# Side-chain swaps in a minibinder against a Myxococcia acyl-CoA thioesterase

The starting design was an 82-residue minibinder that laid three β-strands against several strands and neighbouring loops of its target, an acyl-CoA thioesterase from Myxococcia. All structures and binding outcomes here were computational estimates, and none was measured.

Target sequence (possibly one domain of the protein): MRHHTQRLRVNFVDTDLSGRIHYTAAMRYFETTEHALMRAVFAELDEERPMLPRVHVEADFKAMLSWEDEIDCTARILKVGRSSLTFGYDVVRSDDGLEVITGKIVAVSVDPRGRSAPLSDGLRAALEKDLAAGIP

Starting design: GKPKKVRAHVEILSDGEPLQLALYELETFEEAKELAERLLKEAKKEYGEDFKLRLFARQEDGKKATITATGKDQKLEITYSQ

Modelled complex:
């Protein structure tokens, strides 16, 4: 299954008054990493991107992050359904590899009327490749 | 698999900038060591000698290993902890 790891920095805007990240910052880390993953997937395809509204989001916060921390966020394709995609996320602190956030997002492919529509065979094949940046 | 997997966070850096970043799910710390050895050889072929490798391996029970090497030395330094 396709995956991508993105280095990010905890910016001050991500934090609350205590200097710890606001829980909503995790969604930006997930989204930034997923965009990079899907950009690489669609660079291989001569197809229009389907509309992929998100229908489920979850996250578990396992350790604290502070502004200026560097993190590595990994997005993975966990499951390719008939018309759905399940993304898994792992965020680690770069300097010691500590797992700080895990997450999962489910997206559904929809037609212009907002009804679920099957993923193309080309997109399915691209998502099911076991590819990572520089990793076998 | 085993009930207690090992997660390995890998970075390969040149002058502090990441050349590669990855997260692996492995069965054992020995597999993490073998992974580091393989990546070190592959990175030397791809990037020459001007890089550092760091691998942080962690198990759910709190056991961990830190593995480091340089492209020039090709020798793993391993530290285990809880």
């Amino acid at each position: 299954m396709r995956h991508h790891t993105q280095r990010l920095r905890v910016n001050f805007v991500d934090t609350d008054l205590s200097g710890r990240i606001h829980y909503t910052a995790a969604m930006r880390y997930f989204e930034t990493t997923e965009h990079a993953l899907m950009r690489a997937v669609f660079a291989e395809l001569d197809e229009e991107r389907p509309m992929l509204p998100r229908v489920h989001v979850e996250a578990d916060f396992k350790a604290m992050l502070s502004w200026e921390d560097e993190i590595d966020c990994t997005a993975r394709i966990l499951k390719v359904g008939r018309s759905s995609l399940t993304f898994g996320y792992d965020v680690v602190r770069s300097d010691d590899g500590l797992e700080v956030i895990t997450g999962k997002i489910v997206a559904v492919s929809v037609d212009p009327r907002g009804r679920s529509a099957p993923l193309s065979d080309g997109l399915r094949a691209a998502l099911e490749k076991d590819l990572a940046a520089g990793i076998p | 698999g085993k009930p207690k997997k090992v997660r390995a966070h890998v970075e390969i850096l040149s002058d502090g900038e990441p050349l590669q970043l990855a997260l692996y799910e492995l069965e054992t710390f020995e597999e993490a060591k073998e992974l580091a050895e393989r990546l070190l050889k592959e990175a030397k072929k791809e990037y020459g000698e001007d890089f550092k490798l760091r691998l942080f391996a962690r198990q759910e029970d709190g056991k961990k290993a830190t593995i480091t090497a340089t492209g020039k030395d090709q020798k793993l330094e391993i530290t285990y902890s809880q």

On the binder's first strand, Arg7 formed salt bridges with target Asp90 and Glu99. His9 hydrogen-bonded to target Asp72 and touched target Val92, Ser94 and Gly97, while Glu11 sat between the target's Arg7 and Asp72. (Both chains had an arginine at position 7.)

On the second strand, Leu21 rested on target Thr5, Arg7 and Asp72, Leu23 on target Thr74 and Asp90, and Tyr24 on target Ile135. On the third, Phe56 and Arg58 met the target loop running from Asp95 to Leu98.

Each trial made its swaps in the best design so far, called the template, and was compared with it. Swap names refer to binder positions.

## Trial 1: Glu11Gln

With Glu11Gln, the binder was predicted to grip the target far better. The glutamate had formed a salt bridge with target Arg7, but close to the like charge of target Asp72. Glutamine, similar in size but neutral, hydrogen-bonded to Asp72 and to the backbone of target Ser94. Turning a repulsion into a hydrogen bond probably outweighed the lost bridge.

Other contacts shifted too. Binder Pro18 met target Arg7, binder Arg54 bonded to the backbone of target Asp95, and binder Arg58 reached target Glu99. Binder Arg7 lost its bridge to Glu99, and binder His9 let go of target Asp72 and Gly97. This variant became the template.

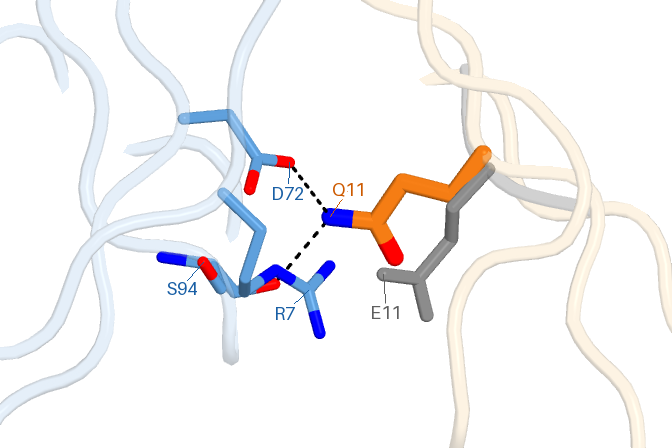
Glu11Gln beside target Arg7, Asp72 and Ser94, with the old side chain in gray, the new one in orange and target residues in blue. Here and below, any dashes link polar atoms that lie close in one sampled model; the discussion ignores those that don't recur across predictions.

## Trial 2: Leu21Ile

Carrying Leu21Ile, the binder was expected to bind the target far less readily. Both side chains lay against target Thr5, Gln6, Arg7 and Asp72, so the contacts did not explain the drop. Isoleucine branches closer to the backbone than leucine and may have fitted this patch of strand surface less well. Leu21 stayed.

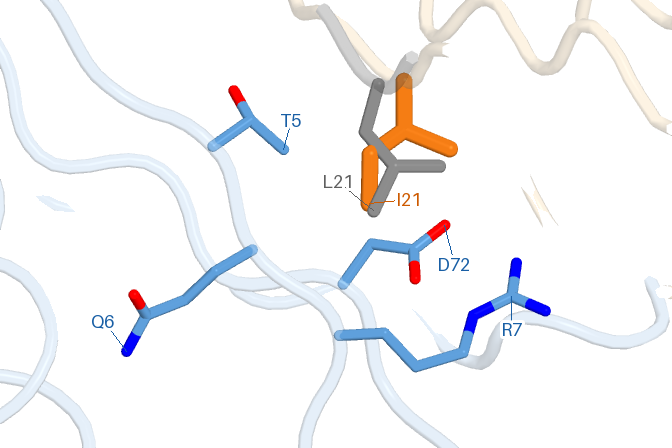
Leu21Ile with target Thr5, Gln6, Arg7 and Asp72.

## Trial 3: Gln11Leu+Glu46Val

Introducing Gln11Leu+Glu46Val sharply lowered predicted binding. The variant could not be placed reliably on the target, so its contacts were unknown. Leucine cannot make the side-chain hydrogen bonds that Gln11 had made to target Asp72 and Ser94, whereas Glu46, on the binder's first helix, had had no consistent partner. Position 11 was thus the likelier cause, though the swaps were not tested apart. Neither was kept.

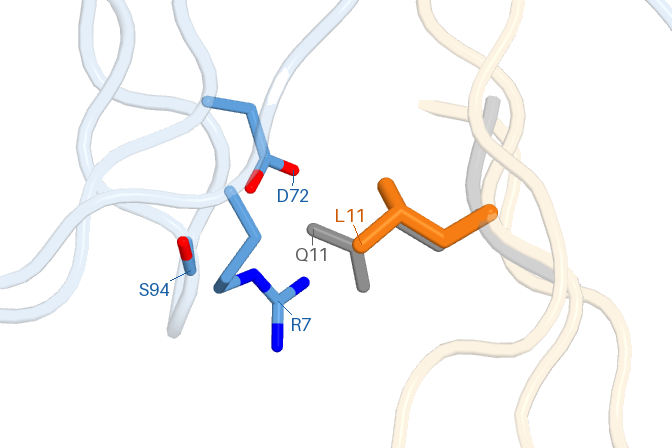
Gln11Leu, laid onto the earlier design's pose, with target Arg7, Asp72 and Ser94.

## Trial 4: Arg7Trp

Following Arg7Trp, the binder was predicted to bind about as tightly as the template. Binder Arg7 had bridged to target Asp90 while sitting near the positive charge of target Arg76. Tryptophan gave up the bridge and leaned against Arg76, a common pairing for an aromatic ring. Relief from repulsion and the new contact may have offset the loss. The template was unchanged.

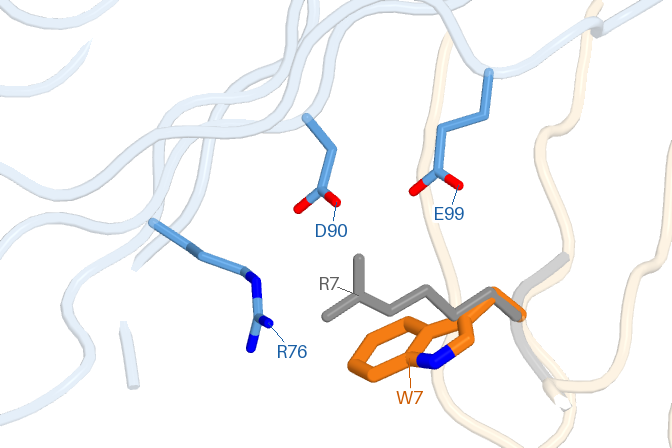
Arg7Trp with target Arg76, Asp90 and Glu99.

## Trial 5: Glu46Ile

After Glu46Ile, the modelled complex was about equally stable. The glutamate had made no lasting contact, and isoleucine reached from the helix to Ile135, near the target's C-terminus. A hydrophobic contact with this tail apparently added little, and the swap was not kept. The tolerance of a valine-like residue here also fitted the idea that position 11 caused the loss in trial 3.

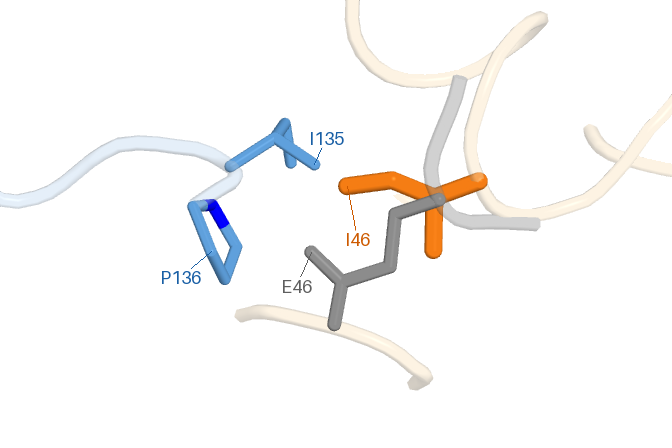
Glu46Ile with target Ile135 and Pro136.

## Trial 6: Arg7Phe+Arg54Lys

Arg7Phe+Arg54Lys made little difference to predicted binding. Phenylalanine dropped the salt bridge to target Asp90 and only grazed target Arg76. On the third strand, Lys54 did not keep the arginine's hydrogen bond to the backbone of target Asp95. Neither lost interaction seemed essential, although removing the repulsion from Arg76 could have masked a cost. The template stood.

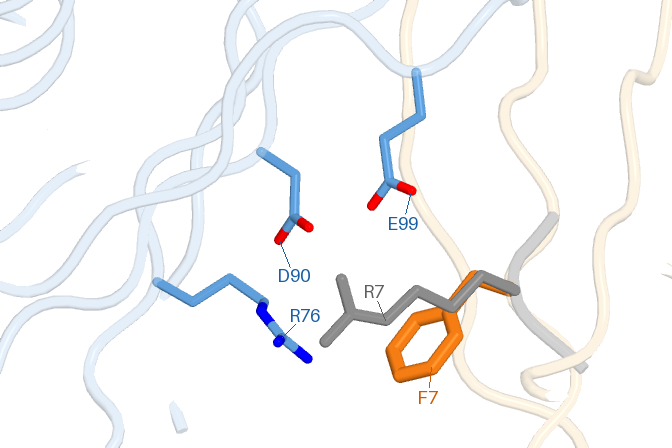
Arg7Phe with target Arg76, Asp90 and Glu99.

## Trial 7: Gln20Leu

With Gln20Leu, the binder's predicted grip was about the same. Gln20, on the second strand, had rested against target Gly134, and leucine just brushed target Ile135. Binder Leu39 now met Gly134, and binder Glu42 touched Ile135 and hydrogen-bonded to its backbone, while binder Pro18 left target Arg7. As in trial 5, new contacts with the target's tail brought no net gain. Gln20 was retained.

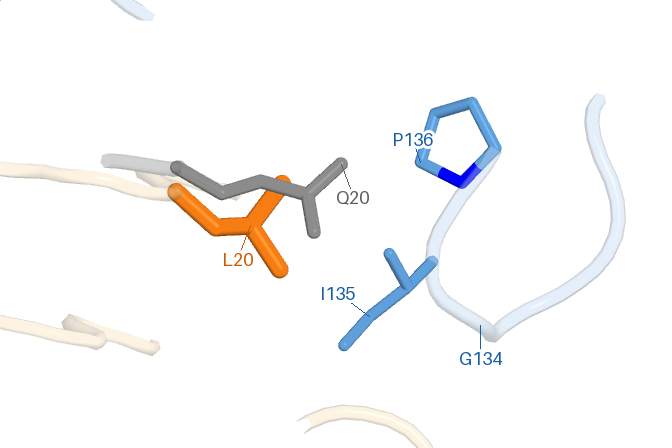
Gln20Leu with target Gly134, Ile135 and Pro136.

## Trial 8: Leu23Glu

Once given Leu23Glu, the binder was expected to bind far less readily. No dependable binding arrangement emerged. Leu23 had covered target Thr74 and Asp90, and a glutamate in its place would have removed hydrophobic surface and pressed a negative charge against Asp90. Either effect could plausibly have disrupted the interface. The swap was discarded.

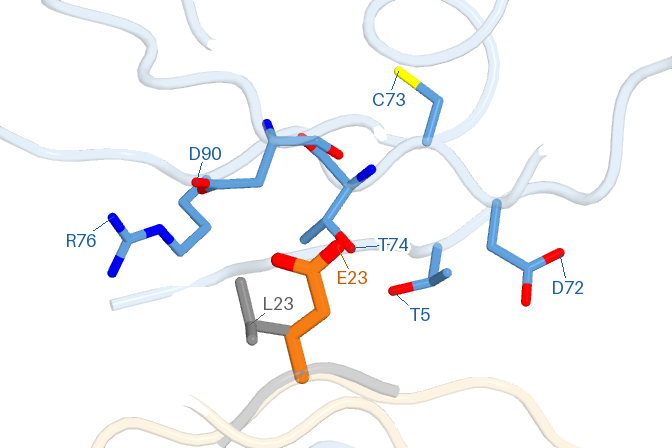
Leu23Glu, laid onto the earlier design's pose, with target Thr5, Asp72, Cys73, Thr74, Arg76 and Asp90.

## Trial 9: Leu21Met

Introducing Leu21Met lowered computed binding, though less severely than isoleucine had. Methionine touched the same target residues as leucine (Thr5, Gln6, Arg7 and Asp72), so again the contacts gave no explanation. Its flexible, unbranched chain may have adapted to the site without filling it as snugly. Leu21 stayed.

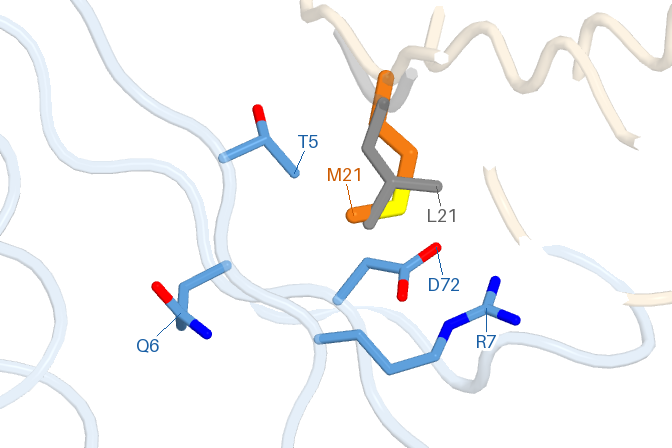
Leu21Met with target Thr5, Gln6, Arg7 and Asp72.

## Trial 10: Arg7Lys+Leu26Val

Following Arg7Lys+Leu26Val, the binder was predicted to bind more tightly. Lysine kept the salt bridge to target Asp90 and also lay closely against that residue, while remaining near target Arg76. Position 26, on the second strand, had no regular contact as either leucine or valine.

The slimmer lysine may have suited the space by Asp90, but valine could have acted through the binder's own fold, so neither swap could be credited alone. Both entered the template.

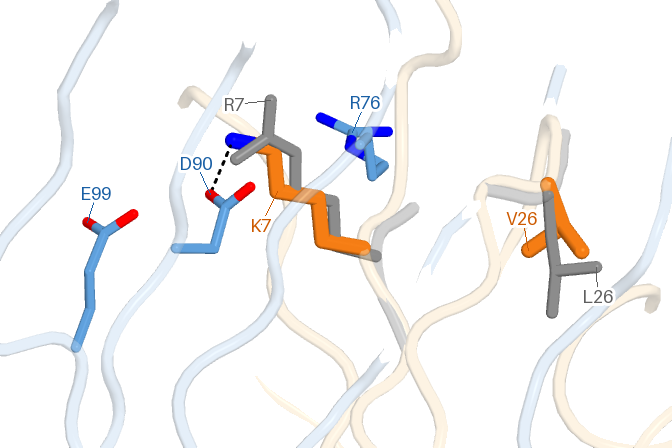
Arg7Lys+Leu26Val, with target Arg76, Asp90 and Glu99.

## Trial 11: Glu17Lys

After Glu17Lys, the modelled complex was more stable. Neither side chain at this second-strand position held a contact with the target, so no direct interaction explained the gain. The charge reversal may have helped at a distance, since the target's binding face was rich in acidic residues, or it may have affected the binder's own structure. Lys17 was carried forward.

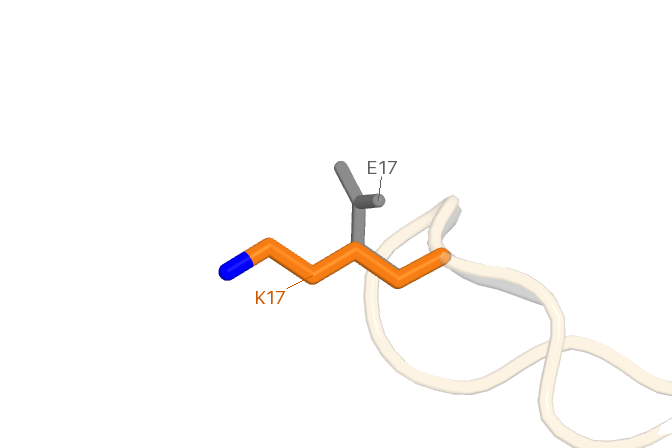
Glu17Lys, with no target residue close enough to be drawn.

## Trial 12: Leu21Phe

Leu21Phe greatly impaired predicted binding. Leucine had fitted against target Thr5, Gln6, Arg7 and Asp72, but the phenylalanine variant gave no trustworthy pose. Its rigid ring was probably too bulky for the site. Together with isoleucine and methionine, it suggested that position 21 needed leucine's shape as well as its hydrophobicity. The template kept Leu21.

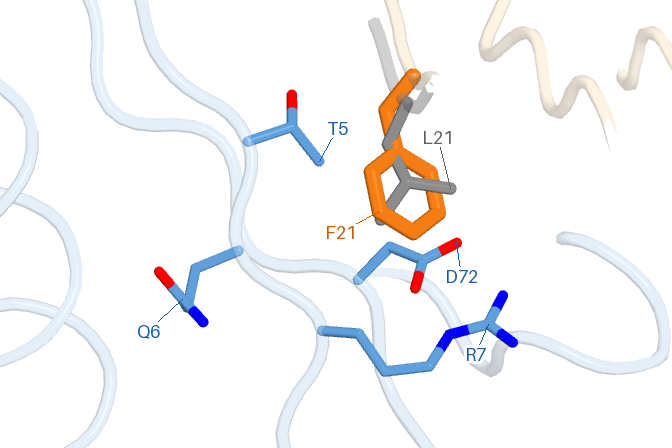
Leu21Phe with target Thr5, Gln6, Arg7 and Asp72.

## Trial 13: Gln11Asp

With Gln11Asp, the binder was predicted to grip the target far worse. Aspartate lost glutamine's hydrogen bonds to target Asp72 and Ser94 and recreated the starting arrangement, with a salt bridge to target Arg7 and a negative charge beside Asp72. Binder Pro18 also lost touch with target Arg7. Both acids had now fared much worse than the amide, suggesting that the bridge did not repay the repulsion and the missing hydrogen bonds. Gln11 stayed.

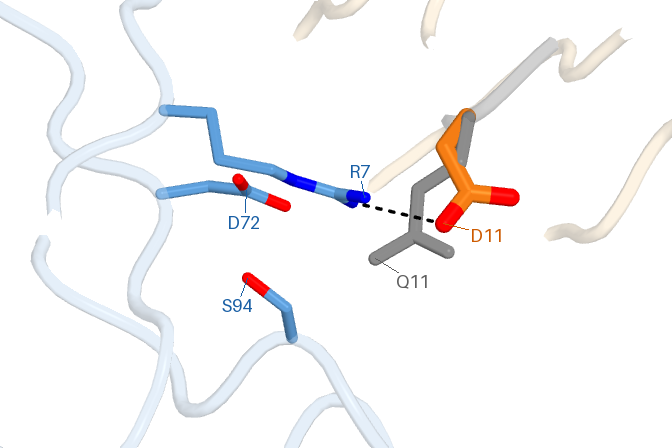
Gln11Asp with target Arg7, Asp72 and Ser94.

## Trial 14: Phe56Met+Arg58Glu

Bearing Phe56Met+Arg58Glu, the binder was expected to bind far less readily. Methionine lay against target Asp96 and Gly97, as phenylalanine had. Arg58 had formed a salt bridge with target Glu99 despite being near target Lys62, and Glu58 found no stable partner. Binder Lys7 picked up a bridge to Glu99, while binder Pro18 and Leu21 lost their contacts with target Arg7 and Gln6, respectively.

Losing the ring, placing an acid near an acidic loop, or both could have been responsible. Neither swap was kept.

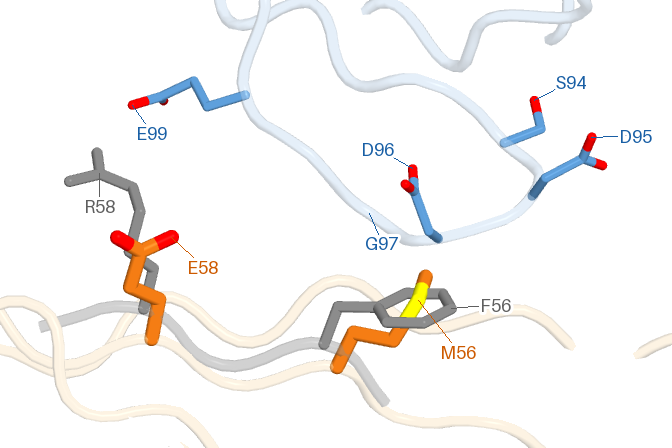
Phe56Met+Arg58Glu with target Ser94, Asp95, Asp96, Gly97 and Glu99.

## Trial 15: Gly16Ala

Introducing Gly16Ala left predicted binding essentially intact. This binder loop position only skimmed target Arg7, as either glycine or alanine. The added methyl group seemed to find room but nothing useful to do, and the template was unchanged.

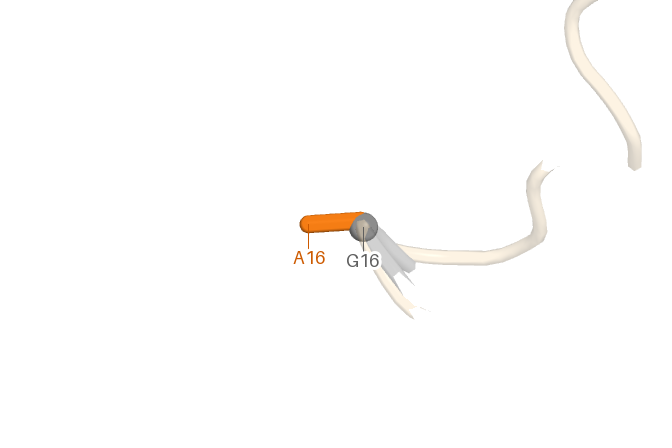
Gly16Ala, with no target residue close enough to be drawn.

## Trial 16: Phe56Met

Following Phe56Met alone, the binder was predicted to bind far less tightly. Methionine still touched target Asp96 and Gly97, but contacts moved elsewhere. Binder Lys7 drew away from target Arg76 and bridged to target Glu99, and binder His9 hydrogen-bonded to target Asp72. Binder Leu21 lost target Gln6, and binder Glu25 lost its salt bridge with target Arg76.

Glycine leaves the backbone exposed, and a flat ring may have covered the loop at Gly97 better than a flexible chain could. This swap was enough to cause a large drop like that in trial 14, so the effect of Arg58Glu remained unknown. Phe56 stayed.

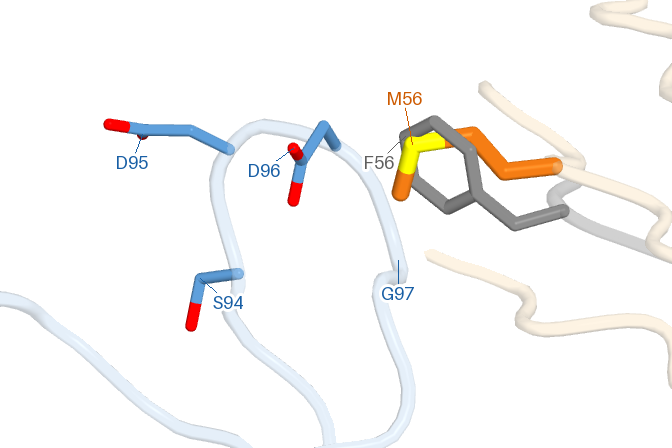
Phe56Met with target Ser94, Asp95, Asp96 and Gly97.

## The resulting design

The best design came from trial 11 and differed from the start by Arg7Lys+Glu11Gln+Glu17Lys+Leu26Val. It was predicted to bind far better than the starting design, with a confidently modelled interface.

Final design: GKPKKVKAHVQILSDGKPLQLALYEVETFEEAKELAERLLKEAKKEYGEDFKLRLFARQEDGKKATITATGKDQKLEITYSQ

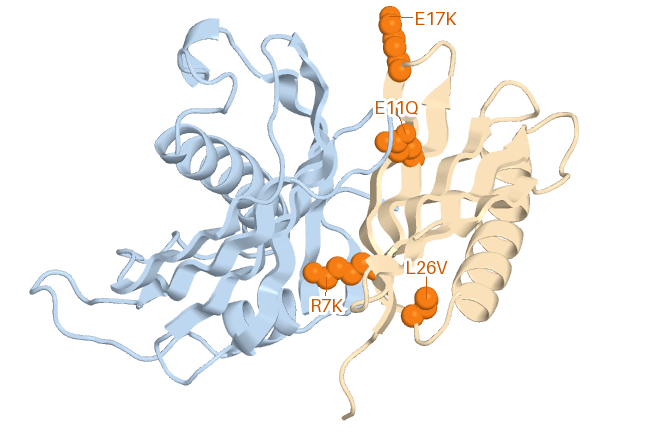
The whole final complex, with the target in pale blue, the binder in pale orange and the side chains that differ from the start as orange spheres.

## What the target wants from a binder

The predictions favored an interface carried by binder positions 11, 21, 23 and 56. Position 11 did best with glutamine, a neutral side chain able to hydrogen-bond to target Asp72 and the Ser94 backbone. Position 21 preferred leucine against target Thr5, Gln6, Arg7 and Asp72. Leu23 over target Thr74, Arg76 and Asp90, and the ring of Phe56 on target Asp96 and Gly97, each far outperformed the only alternative tried.

Charged residues surrounded these positions, with binder Lys7 bridging to target Asp90, binder Glu25 to target Arg76 and binder Arg58 to target Glu99. The predictions favored Lys7 together with Val26, although position 7 also tolerated aromatic rings. They also favored lysine over glutamate at position 17, outside direct contact.

The changes to avoid, by these predictions, were acids at binder positions 11 and 23, where they would face target aspartates, and hydrophobic replacements of a different shape at 21 and 56. Extra contacts with the target's C-terminal tail brought no predicted benefit.